Scientist: The starting design is a minibinder against a Bacilli Mrr-like N-terminal domain-containing restriction system protein. How does it sit?

Target: MAIPGFQDFMYPFLQILGDGKEHRLQDLYKELANHFQLTDDEIEETLPSGKQTVLVNRIGWTRTYLNKAGLIKVVR

Starting design: SEEEILEEYIKILKKFRARIAELLDKYKKKKNKSASAIRKFEDILGLVEIEIKEAKAALAGEIEIEEEDIEEFILMAENSIAEMEALVAAQ

Structure prediction before any mutation:
């Protein structure tokens, strides 16, 4: 299965956060990869620059969108 | 200084906005364009526009933006621009 656009990550992202607990970003990467049944090759696929994976980029935009919409809180 | 960092960030974000808009216009003219890719890039462009407004608010002292968030946003935008460039260049 190809990695979906960042919009497709929104519901499962919110589902994982539905327990009200803080989640580490690395844990979210794993849980979302499992949700979409991504292969190791898909998880490691890089964007054309080679500096960021497709998966990390999509989840990053999803987090950005949901945070700006007020649906999640990003904690540093 | 935080003020100098935010002023530079706004300049970078405006360059991202301009480049994404240019690439989107070019991509929409391609025979092999996809509607889902167009929607993705339009949504990213909108997020950059919001980030510009938030960076200006931070410069005015109205909100705070962490340097780590600035670094992350730049990385994501640069990689998405490279993705758009590859899609525009594809036959």
């Amino acid at each position: 299965m190809a990695i979906p656009g960042f919009q497709d990550f929104m519901y499962p992202f919110l589902q994982i956060l539905g327990d009200g607990k803080e989640h580490r970003l690395q844990d979210l990467y794993k849980e979302l990869a499992n949700h979409f049944q991504l292969t190791d090759d898909e998880i490691e696929e890089t964007l054309p620059s080679g500096k960021q994976t497709v998966l990390v980029n999509r989840i990053g935009w999803t987090r950005t969108y949901l945070n700006k919409a007020g649906l999640i809180k990003v904690v540093r | 200084s935080e003020e100098e960092i935010l002023e530079e960030y706004i300049k970078i974000l405006k360059k991202f906005r301009a480049r994404i808009a240019e690439l989107l216009d070019k991509y929409k003219k391609k025979k092999n364009k996809s509607a889902s890719a167009i929607r993705k890039f339009e949504d990213i462009l909108g997020l950059v526009e919001i980030e510009i407004k938030e960076a200006k608010a931070a410069l005015a002292g109205e909100i705070e933006i962490e340097e780590e968030d600035i670094e992350e946003f730049i990385l994501m935008a640069e990689n998405s621009i490279a993705e758009m460039e590859a899609l525009v260049a594809a036959q």

Colleague: All structures and outcomes here are predictions and may not reflect real binding. The binder's second and third helices cover target F6, W61 and Y65, while its acidic side chains pair with target R58, R63, K68 and R76. Each candidate is compared with the working design, the best so far.

Scientist: Is R39K predicted to push affinity up or down?

Colleague: Neither, it seems. Arginine and lysine alike only graze target Q7 from the second helix. The starting design stays.

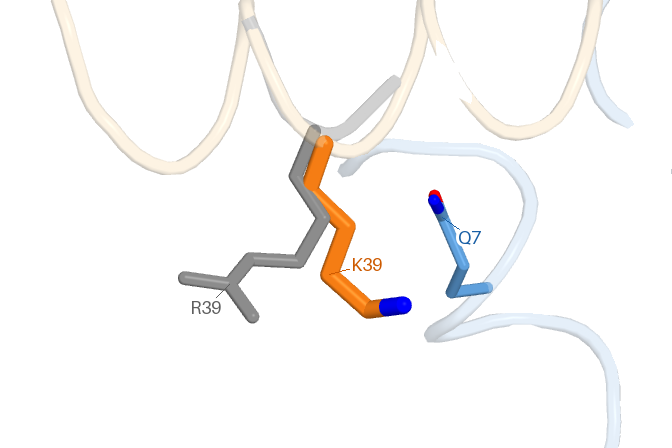
R39K beside target Q7, with the old side chain gray, the new one orange and target residues blue. These views use one predicted model apiece and draw its polar contacts as dashes; a bond that most other predictions lack is treated as absent in the text.

Scientist: Describe the predicted binding consequence of I44H/M76L.

Colleague: None. Binder H44 keeps isoleucine's contact with target F6 and W61, adding a hydrogen bond to W61. Binder L76 covers target G60 and W61 as methionine does. Losses elsewhere may offset that bond, and neither mutation is kept.

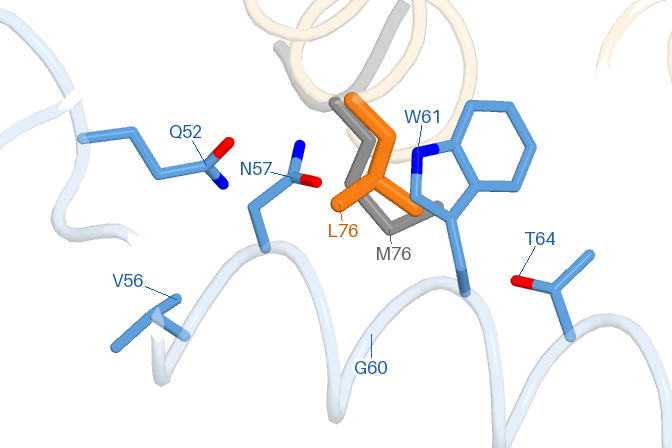
M76L with target N57, G60 and W61.

Scientist: Tell me if K40Q compromises modelled binding.

Colleague: It doesn't; it strengthens it. The second-helix lysine touches target F6 but holds a positive charge near target R58. Glutamine nestles against G5, F6 and R58, hydrogen-bonding to R58 and the F6 backbone. Trading repulsion for hydrogen bonds probably explains the gain. This becomes the working design.

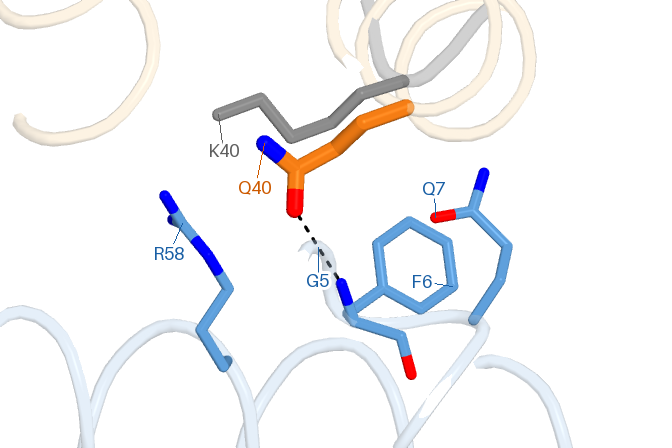
K40Q with target G5, F6, Q7 and R58.

Scientist: How would E51Q/A77L change predicted engagement with the target?

Colleague: It leaves engagement unchanged. Binder position 51 swaps its salt bridge with target K68 for a hydrogen bond, and binder L77 rests on target W61 as alanine does. Both mutations are dropped.

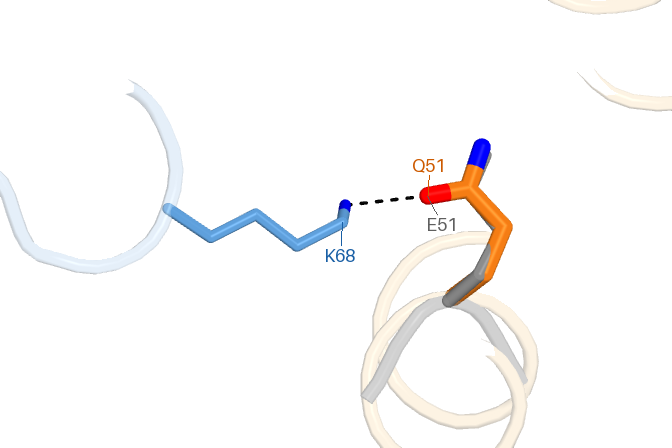
E51Q beside target K68.

Scientist: Rate L87M for expected binding.

Colleague: Neutral, most likely. Neither side chain, late in the third helix, makes lasting contact with the target. Leucine stays.

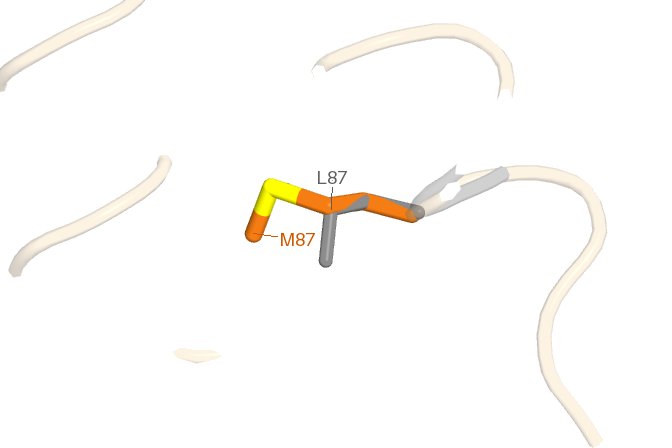
L87M, with no target residue close enough to draw.

Scientist: Is D43G/N79S modelled as a weaker or stronger partner?

Colleague: Stronger, it appears. Glycine gives up aspartate's contact with target F6 and hydrogen bond to Q7. Serine keeps asparagine's hydrogen bond to target S49 but leaves target L47 and Q52. Meanwhile, binder L47, L75 and A82 gain contact with target F6, K51 and P48, respectively. Smaller side chains may let the helices settle better, though neither mutation can be credited alone. Both join the working design.

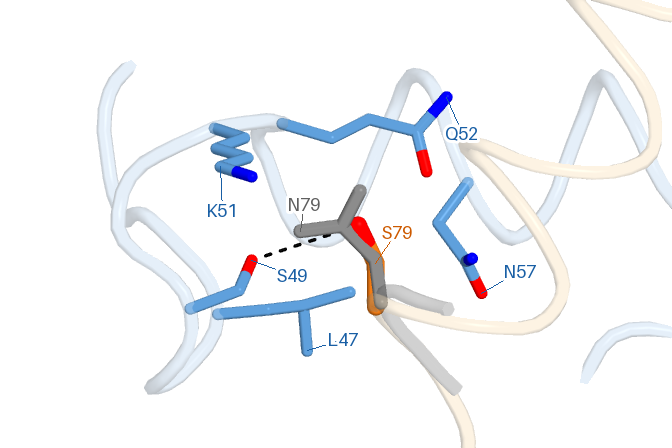
N79S with target L47, S49 and Q52.

Scientist: Does Q40Y/E51N move predicted affinity up or down?

Colleague: Down. Tyrosine keeps glutamine's hydrogen bond to target R58 but loses the one to the F6 backbone. Asparagine reduces the target K68 salt bridge to a hydrogen bond. Since the E51Q candidate tolerates that, I suspect position 40, although the shorter asparagine could contribute. Both are discarded.

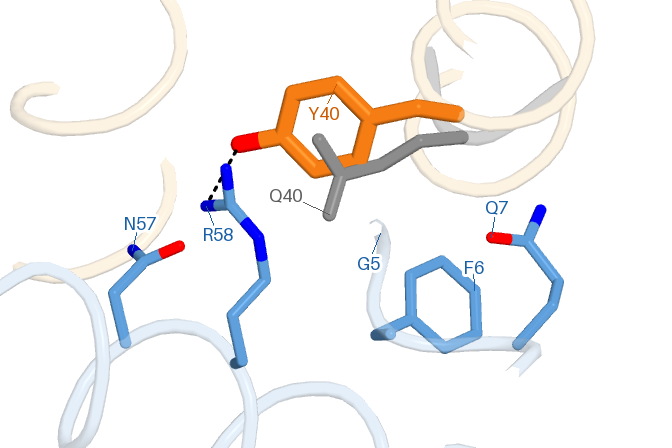
Q40Y with target G5, F6 and R58.

Scientist: What is the computed binding consequence of R39L/E83W?

Colleague: None. Leucine retains the backbone hydrogen bond to target Q7 and adds side-chain contact. Tryptophan replaces glutamate's salt bridge to target R58 with packing, and still touches target L47. Its broad ring may compensate for the lost charge pair. Neither is adopted.

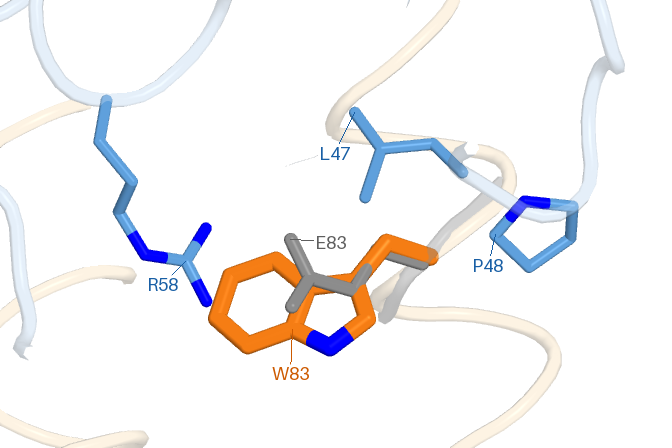
E83W with target L47, P48 and R58.

Scientist: Does L47K/D69G compromise predicted binding?

Colleague: Yes, severely. Binder L47 lies against target F6, W61 and Y65; lysine loses F6 and brings a charge into that aromatic patch, which is probably costly. Glycine removes the salt bridge to target R76 and may loosen the third helix. Their shares can't be separated here, and both are rejected.

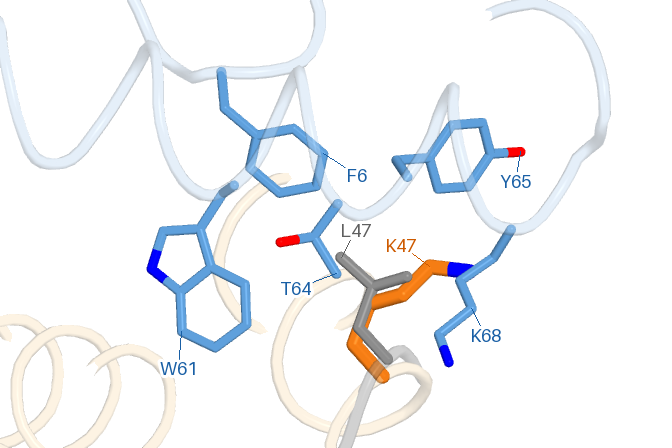
L47K with target F6, W61 and Y65.

Scientist: What would Q40K/E83K do to modelled engagement?

Colleague: It weakens engagement greatly. Binder position 40 loses its hydrogen bonds and again holds a positive charge near target R58. Binder position 83 loses its salt bridge to that same arginine, though it touches target L47 and P48. Repulsion around R58 is a plausible cause. The working design stands.

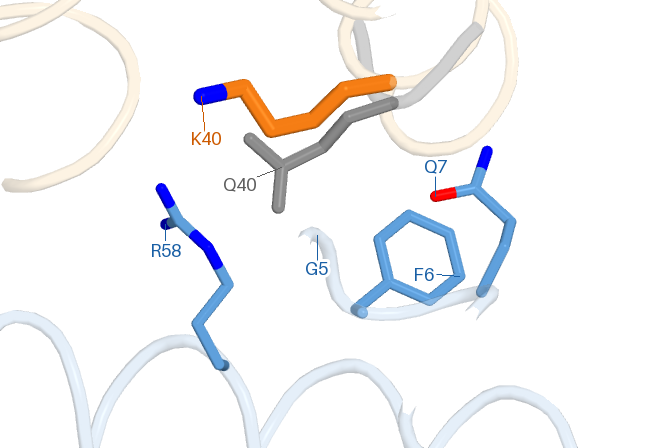
Q40K with target G5, F6 and R58.

Scientist: How do you rate D69Y/F73W for predicted binding?

Colleague: Neutral, most likely. Tyrosine forfeits the salt bridge and only skims target R76, while tryptophan keeps phenylalanine's contact with target W61 and reaches T64. Neither is kept, but that bridge looks dispensable, which points toward lysine as the trouble in L47K/D69G.

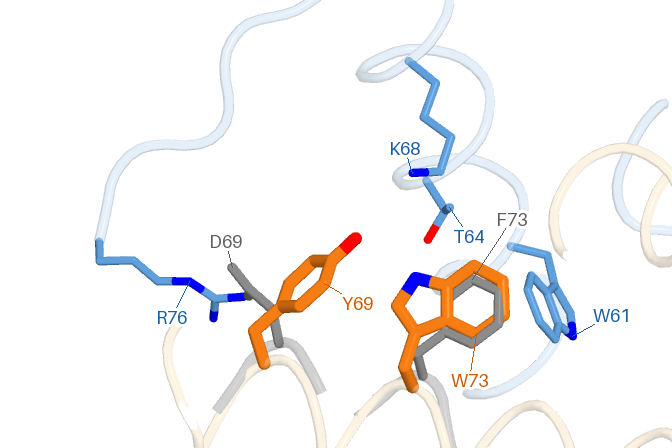
D69Y/F73W with target W61, T64, K68 and R76.

Scientist: Should we expect L75E/S79E to be a weaker or stronger partner?

Colleague: Apparently neither. Binder E75 loses leucine's contact with target K51. Binder E79 preserves the hydrogen bond to target S49 and touches Q52, so this loop seems to accept a longer polar partner too. Both are set aside.

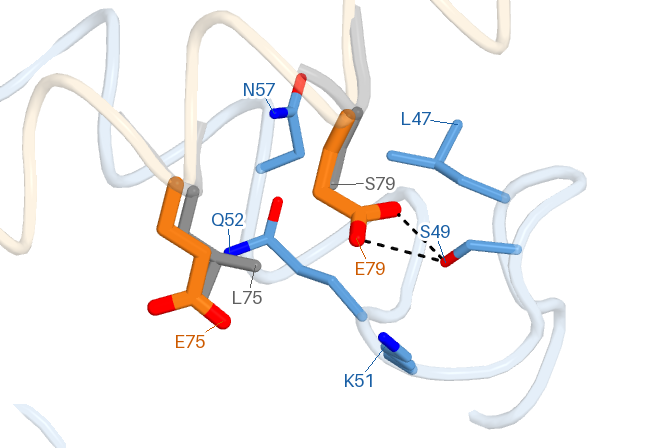
L75E/S79E with target S49, K51 and Q52.

Scientist: Which way does L75H/A77G push computed affinity?

Colleague: Neither direction, it seems. Histidine keeps leucine's contact with target K51, hydrogen-bonds to its backbone and reaches Q52. Glycine loses most of alanine's contact with target W61. The effects may cancel, and the working design stays.

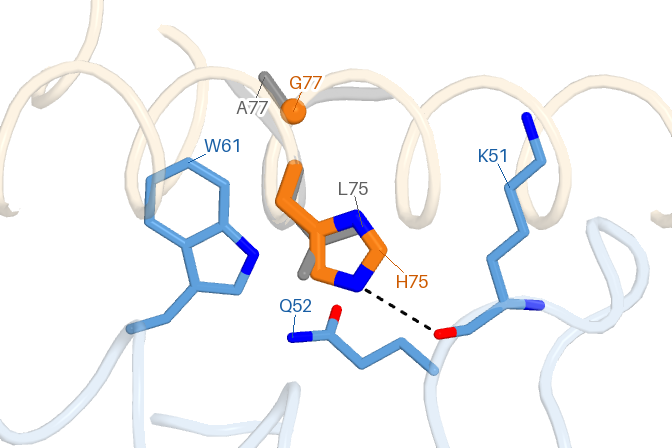
L75H/A77G with target K51, Q52 and W61.

Scientist: Give me a verdict on the predicted binding consequence of K33P/E72N.

Colleague: None. Binder position 33 is in a loop, without lasting target contact either way. Asparagine gives up glutamate's salt bridges to target R63 and R76, and the contacts don't explain why that costs so little. Neither carries forward.

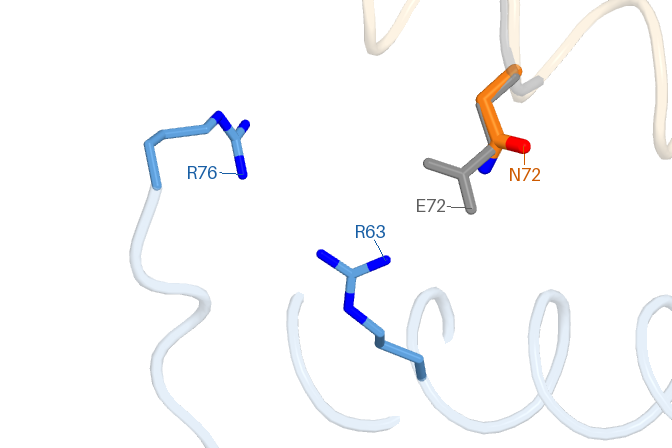
E72N with target R63 and R76.

Scientist: Tell me if E51D compromises expected binding.

Colleague: No, binding is predicted to be intact. The shorter acid still pairs with target K68, perhaps because lysine is flexible. Glutamate stays.

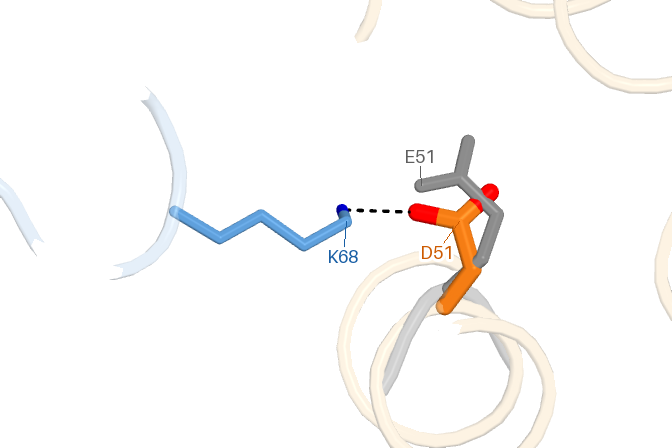
E51D beside target K68.

Scientist: How would L47I/A86L alter predicted engagement?

Colleague: It leaves engagement unchanged. Isoleucine preserves leucine's hydrophobic contact with target F6, W61 and Y65, and also reaches K68. Binder L86 rests against target P48 as alanine does. Neither is retained.

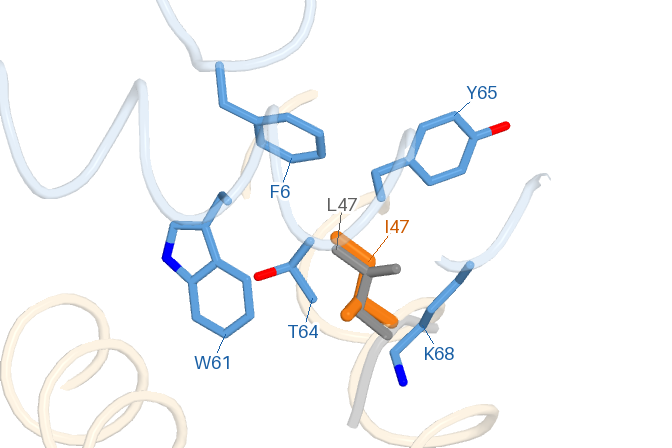
L47I with target F6, W61, Y65 and K68.

Scientist: Which design comes out best?

Colleague: K40Q/D43G/N79S, predicted to bind far better than the start, with a confidently modelled interface.

Final design: SEEEILEEYIKILKKFRARIAELLDKYKKKKNKSASAIRQFEGILGLVEIEIKEAKAALAGEIEIEEEDIEEFILMAESSIAEMEALVAAQ

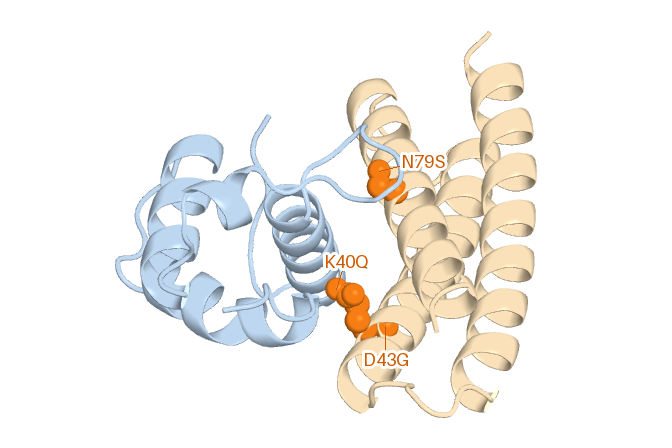
The final complex, target pale blue and binder pale orange, with the side chains changed by K40Q/D43G/N79S as orange spheres.

Scientist: So what does this target want from a binder?

Colleague: The predictions favor hydrophobic cover for target F6, W61 and Y65, supplied by binder I44, L47, F73 and M76, with similar side chains tolerated at 47, 73 and 76. They favor glutamine at binder position 40, hydrogen-bonding to target R58 and the F6 backbone, and glycine at 43 together with serine at 79. Binder S80 hydrogen-bonds to target N57 and W61, though no candidate varies it.

Acids at binder positions 51, 69, 72 and 83 complement the target's positive charges, yet each can be replaced in some candidate without predicted loss. What the predictions suggest avoiding is positive charge near target R58, at binder position 40 and possibly 83, and probably also tyrosine at 40 or lysine at 47, against the aromatic patch.